The target is a bacterial phosphoglycolate phosphatase.

Target sequence: MLKNILFDFDGVILDSMPIRDFGFREIFKKFPQEQVEKLIEFHRKNGGLSRFVKIKYFFEEIRGEKISEEKILEIANTFSQIMKNELANKKYLIGQTLEFLKESNHNLHIVSGSEEKELQFLCEQLEISHLFISIHGSPTPKGKLVAELIEKQKYKKAETILIGDSINDYEASFENGIEFYGYNNSELQKFKYLTSFDPIWKLS

Starting antibody Fv, numbered sequentially along each chain: VH: QVQLVQSGAEVKKPGSSVKVSCKASGGSLRGYAIGWVRQAPGQGLEWMGVILPIFGMADYPQRFQGRVTITADESTATAYMELRSLRSDDTAVYYCARGSLYDDDPLMYDYWGQGTLVTVSS VL: DIQMTQSPSSLSASVGDRVTITCRASDMEGYYHNWYQHKPGEAPKLLIYSIDYLETGVPSRFSGSGSGTDFTLTINNLQPEDFATYYCQQQGYFTSSFGGGTKVEIK

All structures and changes in binding described here are predictions, not measurements.

Problem: With the starting design as the reference, what do heavy-chain Asp103Glu (CDR-H3) and light-chain Phe94Asn (CDR-L3) do?

Solution: Predicted binding barely moves, and the reference stays. Heavy-chain Glu103 keeps the salt bridge to target Arg51 but loses that to Arg20. Light-chain Asn94 trades packing on target Phe52, Val53 and Ile72 for hydrogen bonds to Lys56 and the Ile67 backbone, which may compensate.

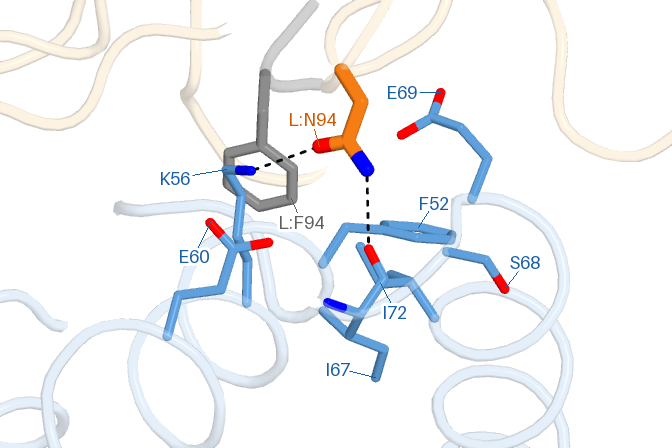
Light-chain Phe94Asn near target Phe52, Lys56 and Ile67, with the old side chain gray, the new orange and target residues blue. Each close-up shows one of several predicted models, with close polar atoms joined by dashes; the text follows the consensus of the predictions, so the two can differ.

Problem: How does heavy-chain Phe55Asn/Tyr102Phe with light-chain Tyr93Glu/Phe94Asn fare?

Solution: This variant is expected to hurt greatly. It cannot be placed reliably on the target, so its contacts are unknown. Three aromatic residues that covered target Phe52, Val53 and Tyr57 turn polar, plausibly removing too much hydrophobic surface.

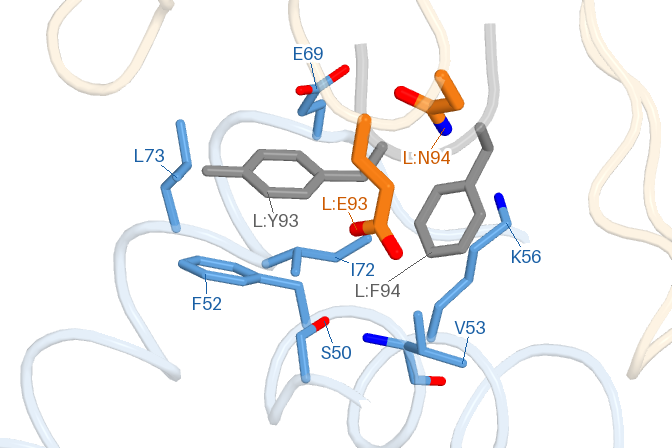
Light-chain Tyr93Glu/Phe94Asn with target Phe52, Val53 and Glu69.

Problem: What follows from light-chain Thr95His in CDR-L3?

Solution: Little change is expected, and it is not kept. Histidine swaps threonine's side-chain hydrogen bond to target Glu69 for packing, while the backbone bond survives.

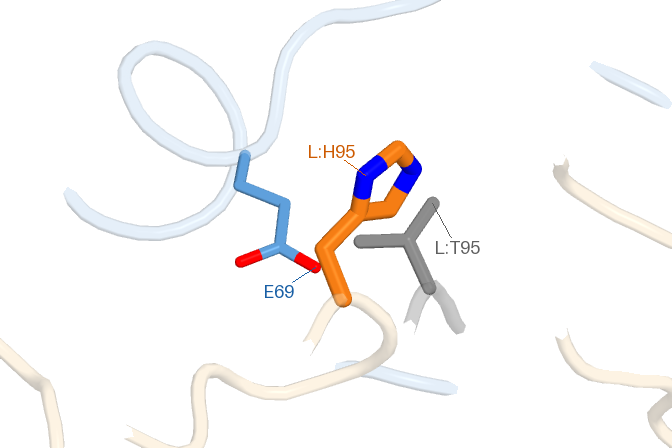
Light-chain Thr95His beside target Glu69.

Problem: What about heavy-chain Leu101Asp/Asp103Asn with light-chain Tyr53Trp/Tyr93Asn?

Solution: The set is predicted to hurt badly, and no dependable bound structure emerges. In the reference, heavy-chain Leu101 rests on target Val53 and heavy-chain Asp103 pairs with target Arg20 and Arg51. Charging the first and neutralizing the second may be costly, though the light-chain tyrosines also made contacts.

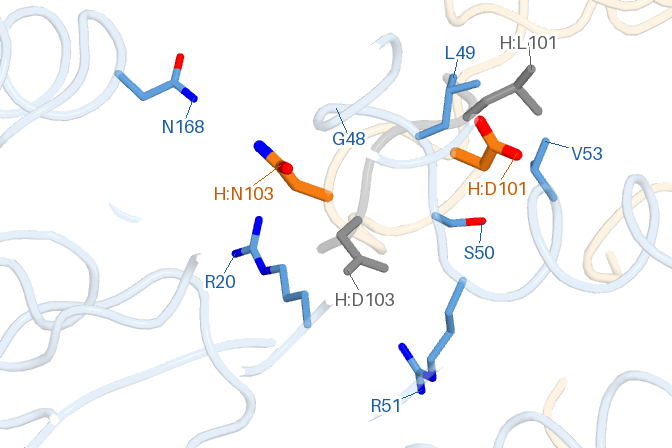
Heavy-chain Leu101Asp/Asp103Asn with target Arg20, Arg51 and Val53.

Problem: What does heavy-chain Asp104Tyr in CDR-H3 do?

Solution: The expected effect is neutral, so aspartate stays. Tyrosine still meets target Gly113 and also reaches Ser114, suggesting room for a ring but little reward.

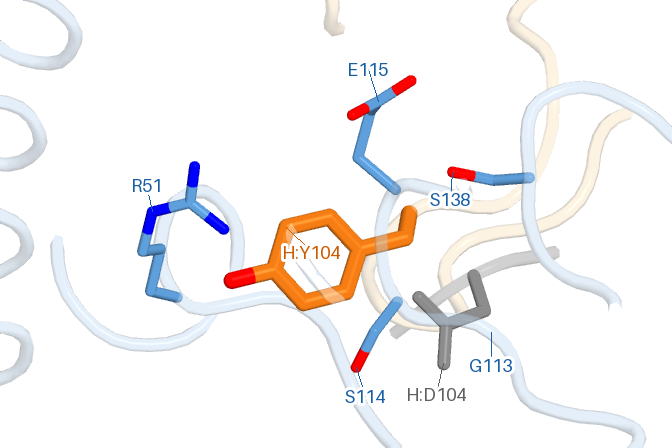
Heavy-chain Asp104Tyr near target Gly113 and Ser114.

Problem: How does heavy-chain Phe55Ile in CDR-H2 fare?

Solution: It is expected neither to help nor to hurt, and is set aside. Isoleucine still lies against target Lys56 and Tyr57, exchanging Glu61 for Phe42 and Val53. Either hydrophobic shape seems to fit.

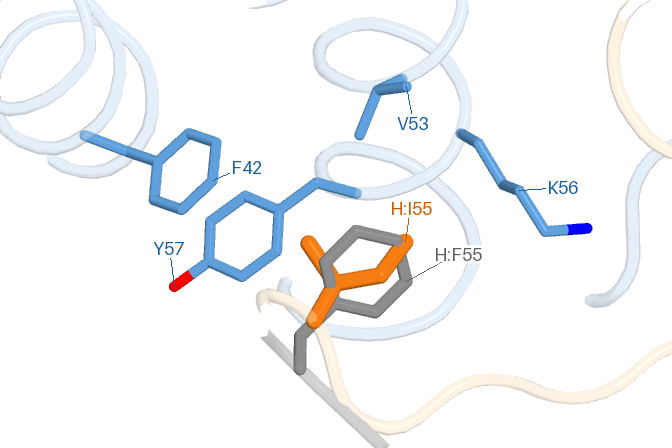
Heavy-chain Phe55Ile among target Phe42, Val53 and Tyr57, with the old binder overlaid on the new pose.

Problem: What comes of heavy-chain Tyr102Lys with light-chain Tyr31Arg/Tyr49Lys/Phe94Leu?

Solution: Together they are expected to hurt severely. Light-chain Arg31 gains a salt bridge to target Glu69, but the other replacements shed packing on target Gly48, Leu49, Phe52, Val53, Ile72 and Pro141. That loss apparently outweighs the new charge pair.

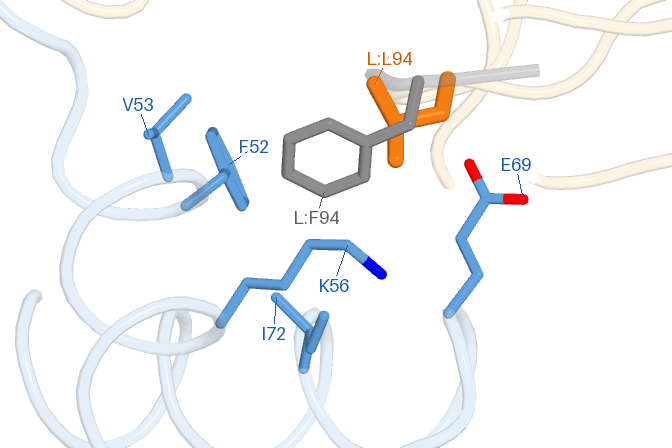
Light-chain Phe94Leu near target Phe52, Lys56 and Ile72.

Problem: How does heavy-chain Asp105Ser in CDR-H3 compare?

Solution: It is expected to help, and this variant becomes the reference. Aspartate only grazed target Asn168, and serine only grazes Ser138, so the benefit is probably indirect. Heavy-chain Tyr32 gains a hydrogen bond to target Glu171, and heavy-chain Tyr102 settles against target Ile167 and Asn168, although heavy-chain Asp103 loses its bridge to target Arg51.

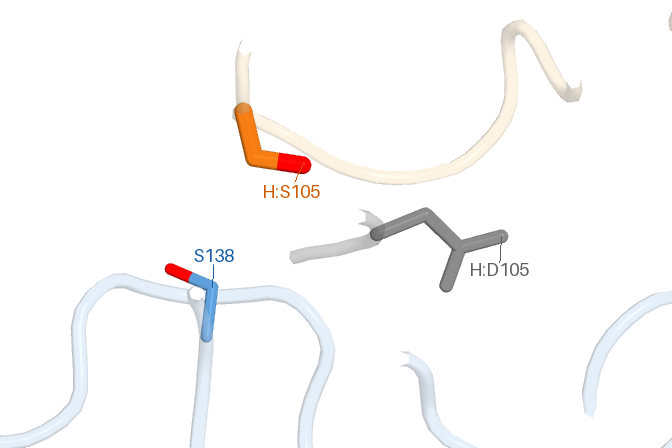
Heavy-chain Asp105Ser beside target Ser138, with the old binder overlaid on the new pose.

Problem: With heavy-chain Ser105 present, what does heavy-chain Phe55Ile do?

Solution: Predicted binding is again about level, and phenylalanine stays. Isoleucine once more gives up target Glu61 and lies against Phe42, Val53, Lys56 and Tyr57.

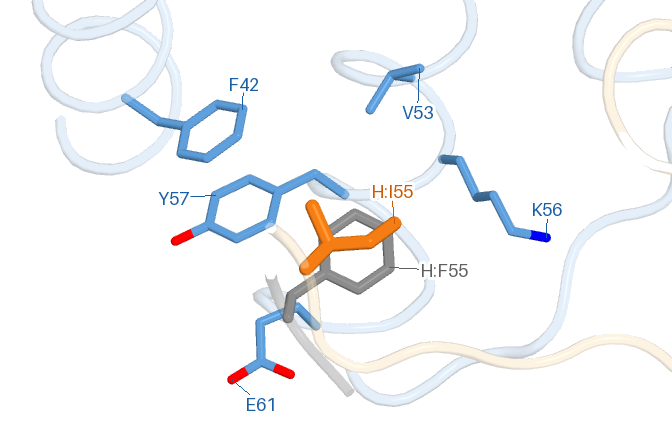
Heavy-chain Phe55Ile with target Phe42, Val53 and Glu61.

Problem: What is the effect of heavy-chain Met57Thr (CDR-H2) with light-chain Glu55Asp (CDR-L2)?

Solution: The pair is expected to help and joins the reference. Heavy-chain Thr57 hydrogen-bonds to target Glu61, where methionine leaned on Glu60. Light-chain Asp55 forms a salt bridge with target Lys144, which glutamate hardly reached. Both seem to suit their charged neighbors, but neither is tested alone.

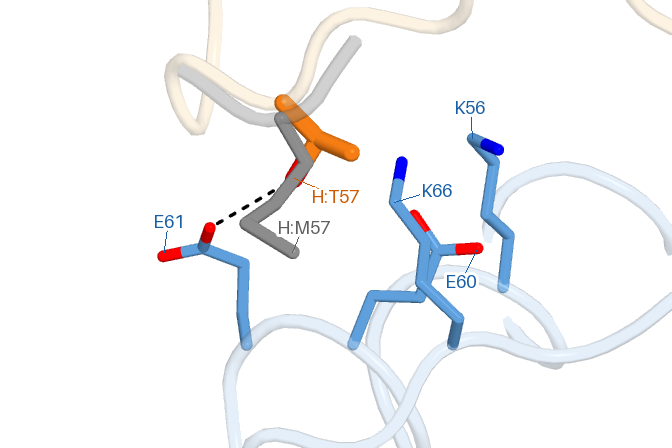
Heavy-chain Met57Thr near target Glu60 and Glu61.

Problem: How does heavy-chain Leu52Val/Phe55Ile/Leu107Asn with light-chain Tyr32His fare?

Solution: This combination is predicted to help and becomes the reference. Heavy-chain Ile55 reaches target Phe42, and light-chain His32 makes a new contact with target Pro139. Heavy-chain Val52 gives up target Lys56, while heavy-chain position 107 has no lasting contact either way. No single replacement can take the credit.

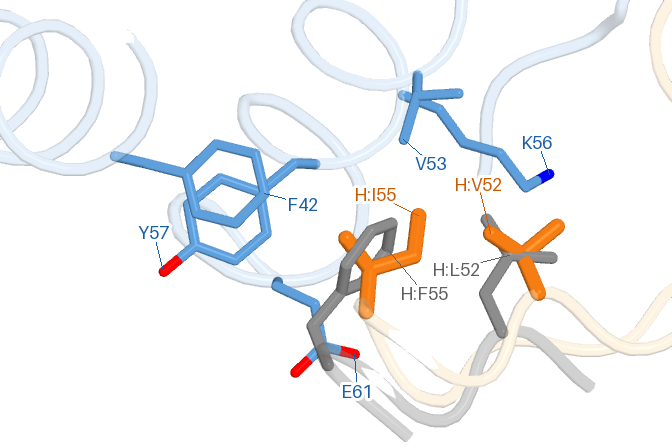
Heavy-chain Leu52Val/Phe55Ile with target Phe42, Val53 and Lys56.

Problem: What about heavy-chain Ile55Pro/Thr57Leu with light-chain Leu54Phe/Tyr93His?

Solution: It is expected to hurt sharply. Heavy-chain Pro55 loses target Val53 and Lys56, and proline may also constrain the loop. Heavy-chain Leu57 puts a nonpolar group by target Glu60, and light-chain His93 loses the hydrogen bond to target Ser50.

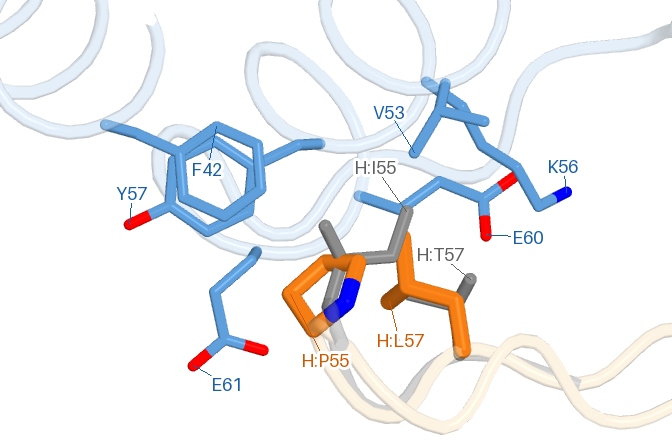
Heavy-chain Ile55Pro/Thr57Leu near target Val53, Lys56 and Glu60, with the old binder overlaid on the new pose.

Problem: What does heavy-chain Arg30Asn/Tyr102Leu (CDR-H1 and CDR-H3) do?

Solution: The prediction is that it hurts greatly. Heavy-chain Arg30 only brushed target Asn46, whereas heavy-chain Tyr102 lay against target Gly48, Leu49 and Asn168. Leucine makes only glancing contact, so the missing ring may matter, though neither replacement is tested alone.

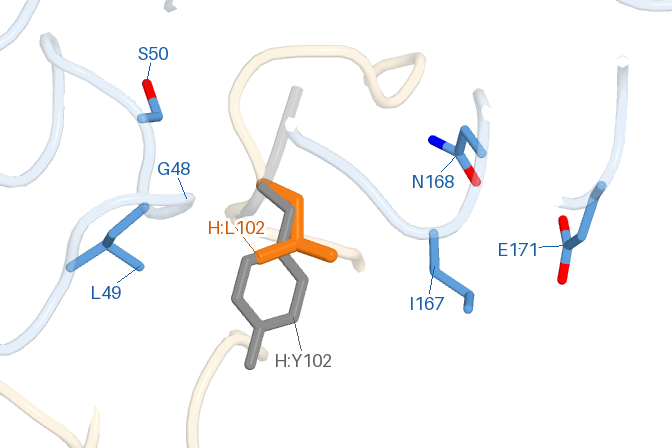
Heavy-chain Tyr102Leu with target Gly48, Leu49 and Asn168.

Problem: How does heavy-chain Leu101Ala with light-chain Thr95Tyr compare?

Solution: These replacements are expected to hurt badly. Heavy-chain Ala101 keeps the backbone bond to target Ser50 but no longer reaches Val53. Light-chain Tyr95 loses both hydrogen bonds to target Glu69. Either loss could contribute.

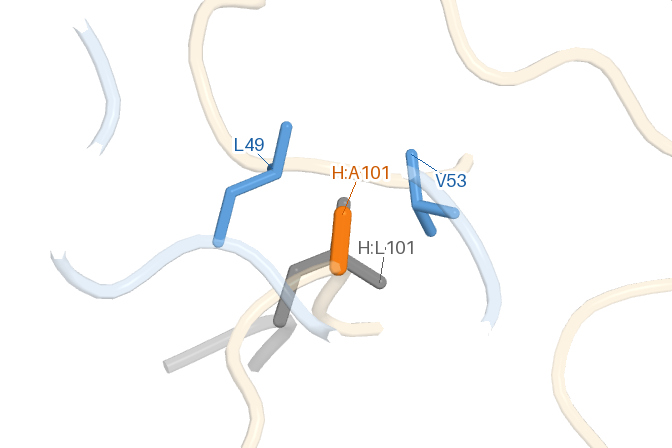
Heavy-chain Leu101Ala near target Leu49 and Val53.

The best design carries heavy-chain Leu52Val/Phe55Ile/Met57Thr/Asp105Ser/Leu107Asn and light-chain Tyr32His/Glu55Asp, and is predicted to bind far better than the start.

Its sequence: VH: QVQLVQSGAEVKKPGSSVKVSCKASGGSLRGYAIGWVRQAPGQGLEWMGVIVPIIGTADYPQRFQGRVTITADESTATAYMELRSLRSDDTAVYYCARGSLYDDSPNMYDYWGQGTLVTVSS VL: DIQMTQSPSSLSASVGDRVTITCRASDMEGYHHNWYQHKPGEAPKLLIYSIDYLDTGVPSRFSGSGSGTDFTLTINNLQPEDFATYYCQQQGYFTSSFGGGTKVEIK

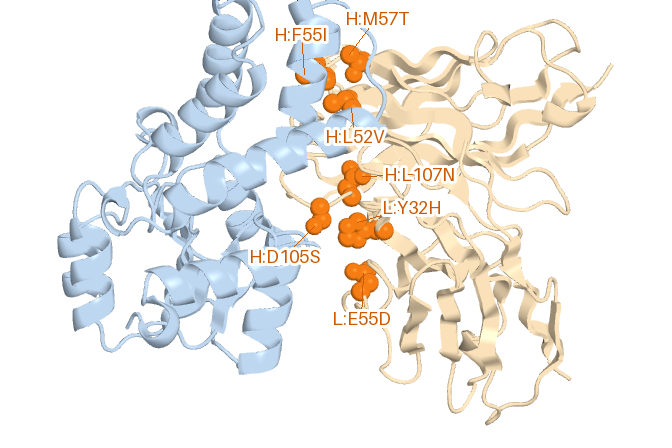
The final complex, with the target pale blue, the binder pale orange and changed side chains as orange spheres.

The predictions favor hydrophobic cover over target Phe42, Leu49, Phe52 and Val53, supplied by heavy-chain Leu101, Tyr102 and isoleucine or phenylalanine at 55, with light-chain Tyr93 and Phe94. Around it they favor polar partners: heavy-chain Ser105 over aspartate, heavy-chain Thr57 together with light-chain Asp55, and a CDR-L3 backbone bonded to target Glu69. They disfavor stripping several packing side chains at once, or combining a shortened one with lost hydrogen bonds.